A nanobody against a bacterial VRR-NUC domain-containing protein

The starting design was a nanobody set against helices and a neighboring strand of a bacterial VRR-NUC domain-containing protein. Every structure and outcome here was computed, and none was measured. Numbering runs sequentially along each chain, without an antibody scheme.

Target: MTPEGKVKKQVKKILDDIGAYHFSPMTAGFGRSGVPDIIACVKGKFIGIECKAGKNEPTLLQKHNMKLINQSGGLSIVVNESNIEALLTLVKEI

Starting design: EVQLVESGGGVVQPGGSLRLSCVASRIDISPDVMAWYRQTPGNQRDWLATILVSGRSFYADSVKGRFTVSRDNAKNTVYLQMNSLRPEDTALYYCRDDVDNYWGQGTLVTVSS

Structure prediction before any mutation:
């Protein structure tokens, strides 16, 4: 399992533990590119979660999608090993 | 070039307060989620607080009730109000744009007895 795959598994466990609806978007060449790794609905809020390992960064297209999510009233967050607590806190308190 | 510049760090006694500022240039932070982190020597940066585009904020348990993050988009600035400071709060404090992944250079906070 890749380092980013481990982060993604941790994120999915957090979402499962709170009973949130979530899925991993798949591109088939016709959909929007650079969408978050995980889309979740938490207490009615649309949340896009980008999973990264270490110091890896979102691509320019991923950053663009995150800003669109934020501007639309949703929430986007980049999660790595150093900020899992941020995600836990957000899903608990949102 | 995009810059995040933290300021307001310094030396303070335990129980004291400091207000940190993070001024962004050449980037508009108003559509971005912003966060504060801190780092002690030899350790990774620890997440402290996140402020959403809406202004809603979230905190790590270690600082909840003592620290308050706020934003002033007209000034392109994020603040961290730190109250009831403890020696373990001694660290280099960083502002981060969580969307565009920019970091400041940090501002040093020393809490000494």
């Amino acid at each position: 399992m890749t380092p980013e795959g481990k982060v993604k598994k941790q994120v999915k466990k957090i979402l499962d533990d709170i009973g949130a609806y979530h899925f991993s978007p798949m591109t088939a060449g016709f959909g929007r590119s650079g969408v978050p790794d995980i889309i979740a609905c938490v207490k009615g809020k649309f949340i896009g979660i980008e999973c990264k390992a270490g110091k890896n960064e979102p691509t320019l297209l991923q950053k663009h999608n995150m800003k669109l999510i934020n501007q639309s009233g949703g929430l986007s967050i980049v999660v790595n090993e150093s900020n899992i607590e941020a995600l836990l806190t957000l899903v608990k308190e949102i | 070039e995009v810059q995040l510049v933290e300021s307001g760090g310094g030396v303070v006694q335990p129980g004291g307060s400091l207000r940190l500022s993070c001024v962004a240039s050449r980037i508009d932070i108003s559509p971005d989620v912003m966060a504060w982190y801190r780092q002690t020597p030899g350790n990774q940066r620890d997440w402290l607080a996140t402020i959403l585009v809406s202004g809603r904020s979230f905190y790590a348990d270690s600082v909840k009730g003592r620290f308050t993050v706020s934003r002033d988009n007209a000034k392109n600035t994020v603040y961290l109000q730190m109250n009831s400071l403890r020696p373990e709060d001694t660290a280099l404090y960083y502002c981060r744009d969580d969307v565009d992944n920019y970091w400041g250079q940090g501002t040093l906070v020393t809490v000494s007895s």

The binder's Asp32 in CDR1 and Asp100 in CDR3 formed salt bridges with the target's Lys67, while Val99 rested against target Met66 and Lys67. In CDR2, Leu52 touched target Leu75, and Phe58 lay across target Thr89, Leu90 and Glu93. Framework residues Trp47 and Lys64 met the same helix. Each step edited the binder's best version so far, the incumbent.

The first step combined D98Y and V99D in CDR3, and recognition of the target was predicted to deteriorate sharply. Asp98 had only grazed target Val78, but Val99 had covered Met66 and Lys67. The variant could not be placed reliably. Putting a charge beside methionine may have been costly, though the tyrosine could also have contributed.

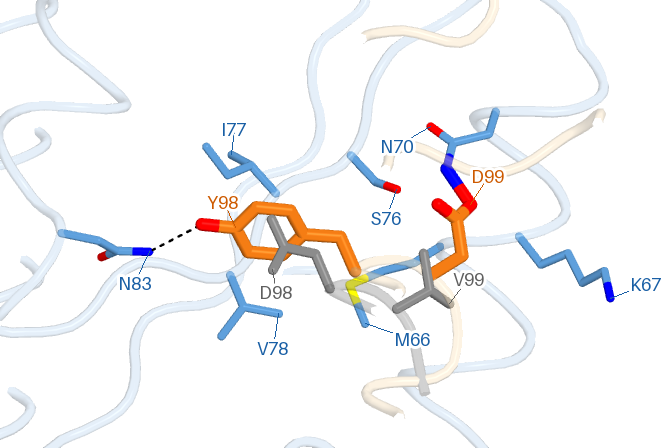
D98Y and V99D near target Met66, Lys67 and Val78, with old side chains gray, new ones orange and target residues blue. Dashes in these pictures mark polar contacts in a single prediction; only those that persist from model to model count as bonds in the text.

With D98V and V99W, predicted affinity trailed the incumbent's by a wide margin. Again no trustworthy pose emerged. Both new residues were hydrophobic, but tryptophan may have been too large for valine's place against the target helix.

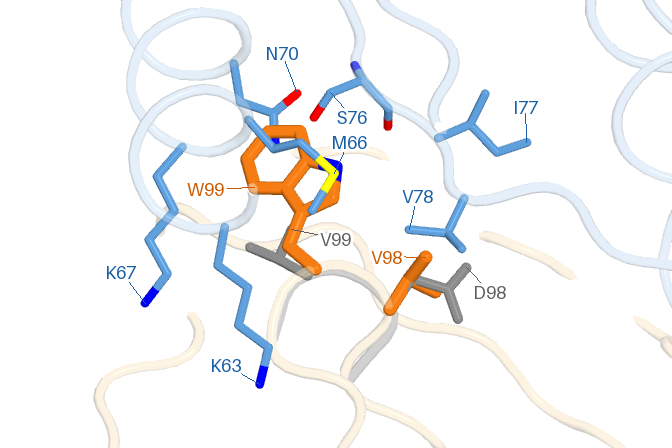
D98V and V99W laid onto the earlier design's pose, near target Met66, Lys67 and Val78.

F58D in CDR2 with N101Y in CDR3 seemed strongly unfavorable to modelled binding. Phe58 had covered target Leu90 and its neighbors, and Asn101 had hydrogen-bonded to target Glu57. The new pose was uncertain, but trading an aromatic ring for a negative charge near Glu93 was one plausible cause.

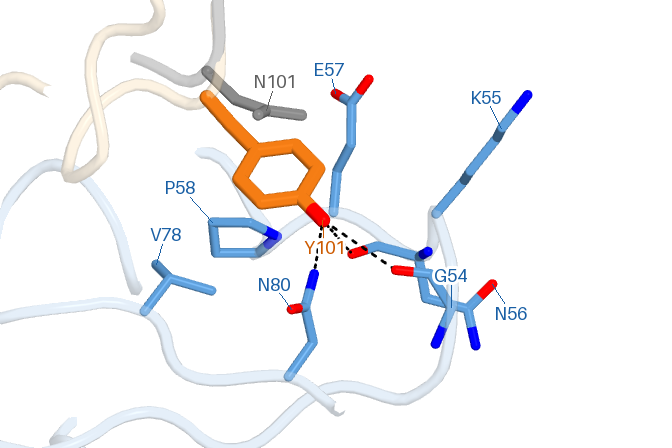
N101Y near target Asn56, Glu57 and Val78.

For R96Y with V99Y, both in CDR3, predicted affinity was badly compromised. Arg96 had only brushed target Asn83, and the variant found no dependable placement. Every pair replacing Val99 had fared poorly, suggesting a need for a small nonpolar residue, although that position was never edited alone.

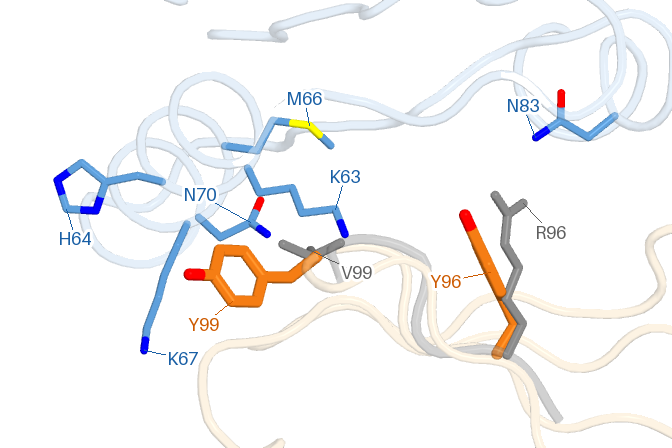
R96Y and V99Y near target Met66, Lys67 and Asn83.

When D100S and N101S were made in CDR3, predicted recognition improved, giving a new incumbent. Ser100 kept a backbone hydrogen bond to target Lys63 but lost the Lys67 salt bridge. Ser101 still touched Glu57, without the hydrogen bond. Elsewhere, binder Tyr37 gained a hydrogen bond to Asn83, and Arg56 lost its bond to the Ile94 backbone. These contacts did not readily explain the gain.

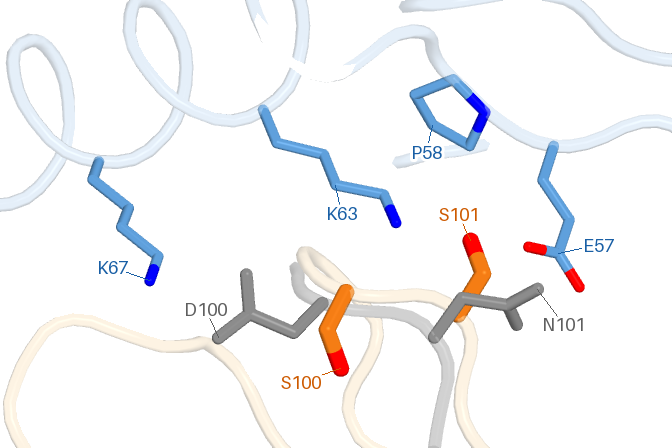
D100S and N101S near target Glu57, Lys63 and Lys67.

The computed affinity conferred by R56Y in CDR2 and S100E in CDR3 exceeded the incumbent's, and both were carried forward. Glu100 formed salt bridges with target Lys63 and Lys67, and lay against the latter. Tyr56 kept the hydrogen bond to the Glu93 backbone but gave up contact with Ile94. Binder Phe58 shifted from Glu93 toward Ala86, and Tyr37 lost its new bond. Glutamate's reach between the lysines was a likely benefit, though the step did not isolate it.

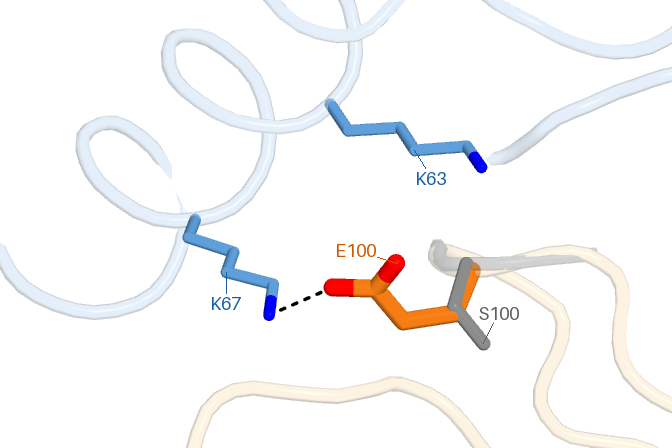
S100E near target Lys63 and Lys67.

S101N alone appeared unfavorable to predicted binding, and serine stayed. Like serine, the asparagine leaned on target Glu57. Its amide found no hydrogen-bond partner on the target, so it may have added polar bulk without compensation.

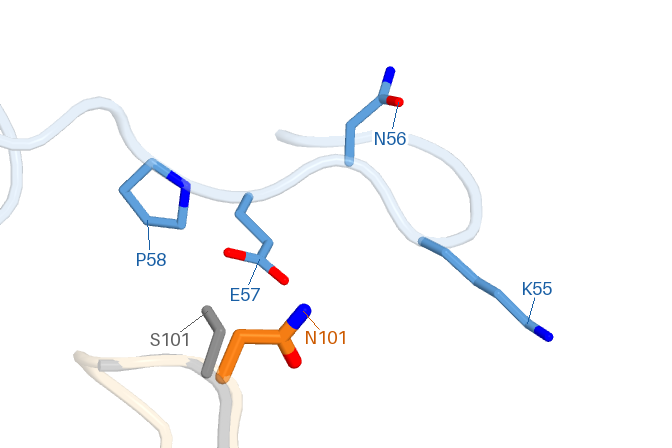
S101N near target Asn56, Glu57 and Pro58.

Predicted affinity improved with Y56R and D98L, which together made the next incumbent. Arg56 regained contact with target Ile94 while still bonding to the Glu93 backbone. Where Asp98 had hardly reached the target, Leu98 nestled against Ile77 and formed a backbone-to-backbone hydrogen bond with Val78. Binder Val33 also met Ile77, and Phe58 moved from Ala86 and Thr89 toward Glu93 and Ile94. Replacing a charge with leucine plausibly let CDR3 settle onto this hydrophobic strand, though arginine may have shared the credit.

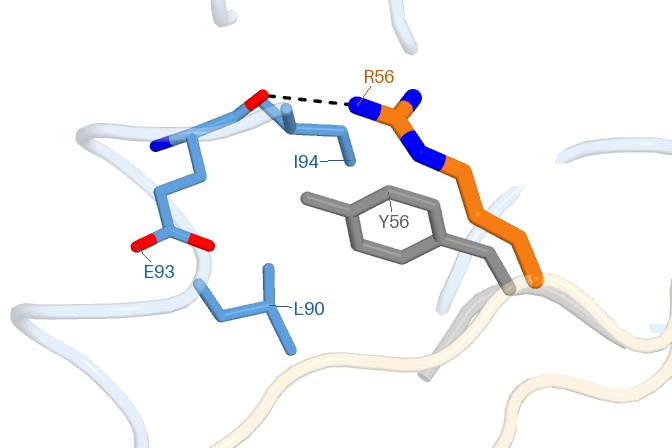
Y56R near target Leu90, Glu93 and Ile94.

With S54N in CDR2 and E100D in CDR3, recognition was expected to deteriorate greatly. Position 54 had no stable target contact before or after. Asp100 retained the salt bridges to target Lys63 and Lys67 but no longer nestled against Lys63. The shorter side chain may have fitted less well, although so modest a contact change did not fully explain the drop.

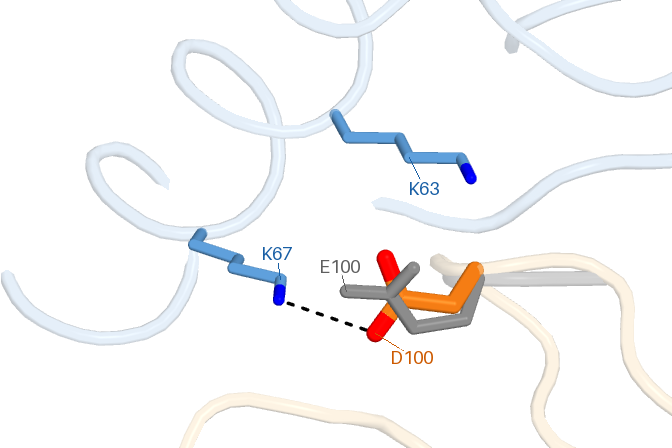
E100D near target Lys63 and Lys67.

S101N was then made in the incumbent carrying Arg56 and Leu98. Its predicted affinity exceeded that design's, and it was kept. Where serine had touched target Glu57, asparagine now hydrogen-bonded to the backbone of Gly54 and Asn56 and rested against Val78. Binder Arg96 also gained a hydrogen bond to Asn80. The same edit had thus given opposite results, perhaps because Leu98 had repositioned CDR3 and brought the amide within reach of partners.

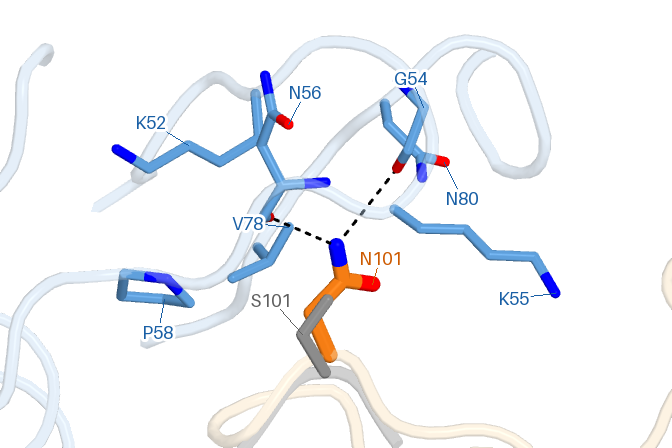
S101N near target Gly54, Asn56 and Val78.

P31I in CDR1 with N101T in CDR3 appeared highly unfavorable to computed binding. Pro31 had touched target Lys67 and Gln71, with a backbone hydrogen bond to Asn70. The variant had no reliable pose. Threonine, shorter and branched, probably could not reproduce asparagine's bonds to the target loop, but losing proline may also have mattered.

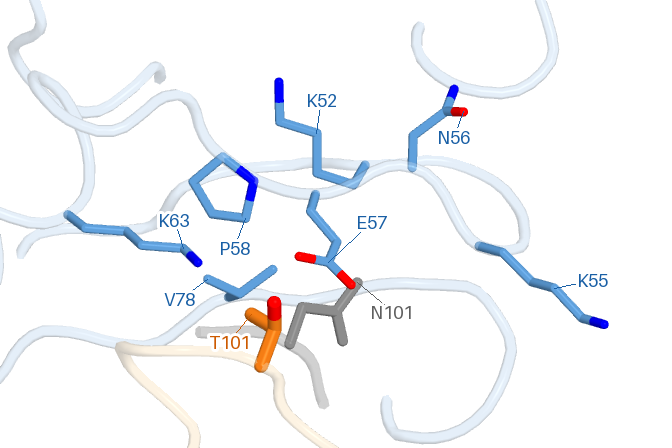
N101T near target Lys55, Asn56 and Val78.

For D32F in CDR1 with Y59E in CDR2, predicted affinity was severely compromised. Asp32 had paired with target Lys67, whereas Tyr59 had only skimmed Thr89. No convincing placement remained. Phenylalanine could not supply the salt bridge, making it the more obvious suspect, though Y59E was not tested separately.

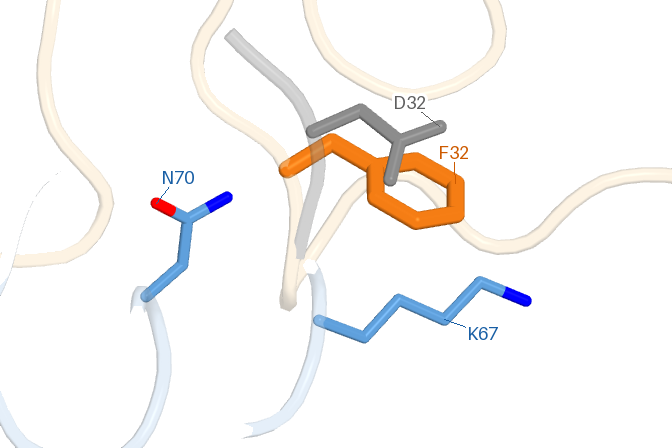
D32F near target Lys67 and Asn70.

When E100S and N101G were made in CDR3, modelled recognition deteriorated. Ser100 lacked the salt bridges to target Lys63 and Lys67, and Gly101 lost the bonds to the Gly54 and Asn56 backbone. Both were left in only glancing contact, consistent with the longer polar side chains having helped anchor CDR3.

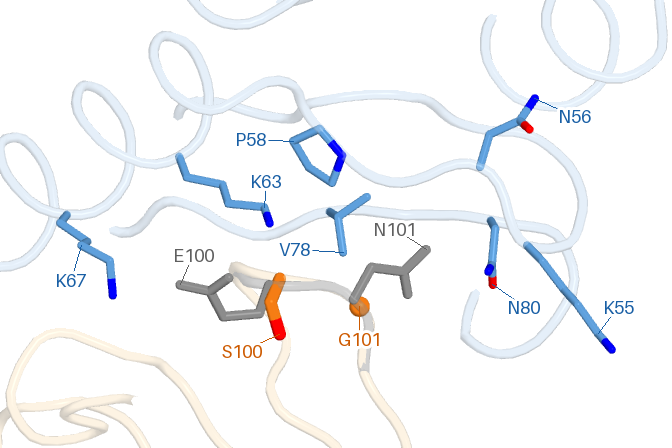
E100S and N101G near target Asn56, Lys63, Lys67 and Val78.

The predicted affinity of V33T in CDR1 with Y102D in CDR3 fell far behind the incumbent's. Thr33 preserved valine's contact with target Ile77 and added a hydrogen bond to the Ser76 backbone. Asp102, however, put a negative charge near Glu57, where tyrosine had rested. Repulsion may have outweighed the added bond, or the hydrophobic strand may have preferred valine.

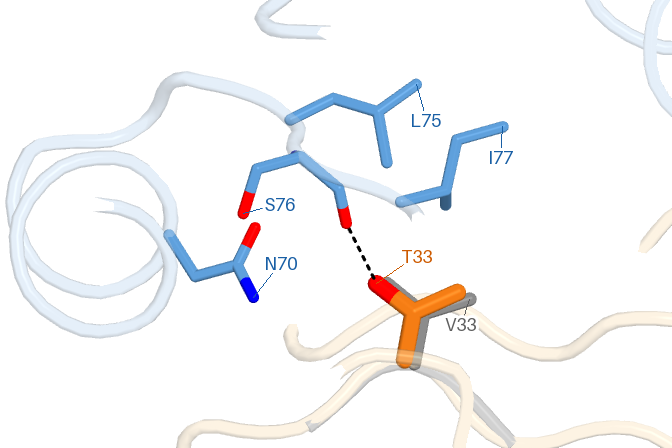
V33T near target Ser76 and Ile77.

P31M in CDR1 with Y102P in CDR3 seemed very unfavorable to predicted binding. Met31 still met target Asn70 and Gln71 but lost Lys67. Pro102 made no lasting target contact in place of tyrosine's with Glu57, and binder Asn101 lost its bond to Gly54. Proline's constrained backbone may have disturbed its neighbor.

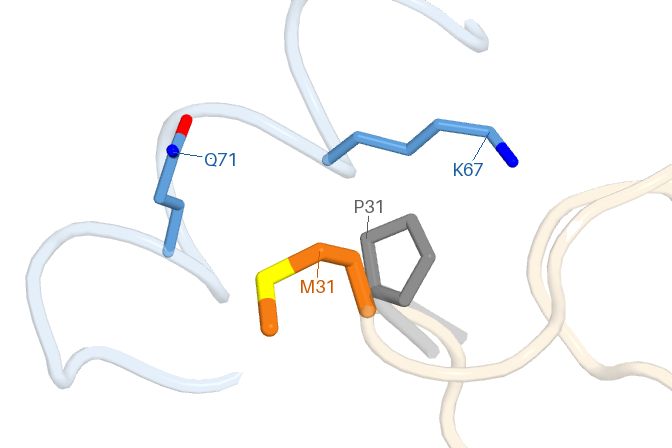
P31M near target Lys67 and Gln71.

Predicted affinity was compromised by P31I in CDR1 with S57T in CDR2. Ile31 maintained contact with target Lys67 and Gln71 but lost the backbone hydrogen bond to Asn70. Neither residue at binder position 57 engaged the target consistently. Proline may have held CDR1 in a useful shape, though it was never replaced alone.

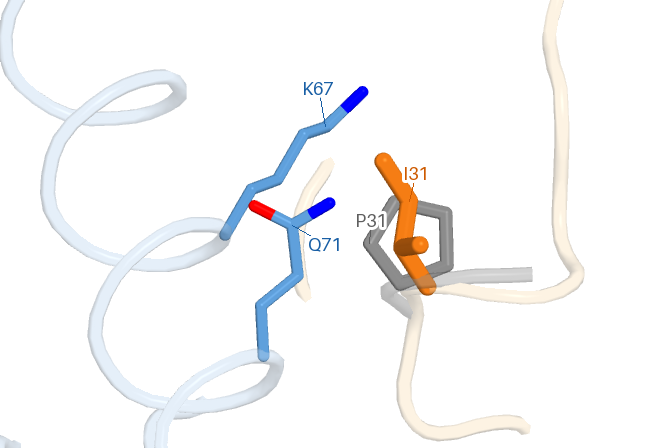
P31I near target Lys67 and Gln71.

The best design overall came from the second S101N step. It was predicted to bind far better than the start, with a confidently modelled interface. Since positions 56 and 101 had returned to their original residues, its only net edits were D98L and D100E.

Final design: EVQLVESGGGVVQPGGSLRLSCVASRIDISPDVMAWYRQTPGNQRDWLATILVSGRSFYADSVKGRFTVSRDNAKNTVYLQMNSLRPEDTALYYCRDLVENYWGQGTLVTVSS

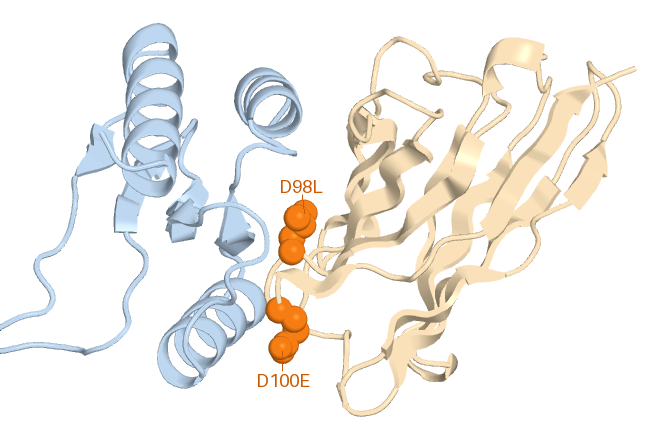
The final complex, with the target pale blue, the binder pale orange and side chains differing from the start as orange spheres.

The predictions favored a binder whose CDR3 joined the target's hydrophobic strand to its lysine-bearing helix. That meant leucine at 98 against Ile77, with its backbone bonded to Val78, compact valine at 99 against Met66, and glutamate at 100 reaching Lys63 and Lys67. Asparagine at 101 was favored once it could bond to the Gly54 and Asn56 backbone, with tyrosine at 102 beside Glu57. Around this core, the best model kept Pro31 against the helix, acidic Asp32 at target Lys67, nonpolar Val33 at target Ile77, and Arg56 and aromatic Phe58 around target Leu90, Glu93 and Ile94.

The predictions disfavored variants with bulky or charged residues at binder position 99, aspartate at 58 or 102, proline at 102, or the loss of Pro31 or Asp32. Shortening Glu100 or Asn101 in the finished interface also fared worse. These warnings came from paired edits, so individual blame remained uncertain, and position 101 showed that a side chain's predicted value could change with the rest of the design.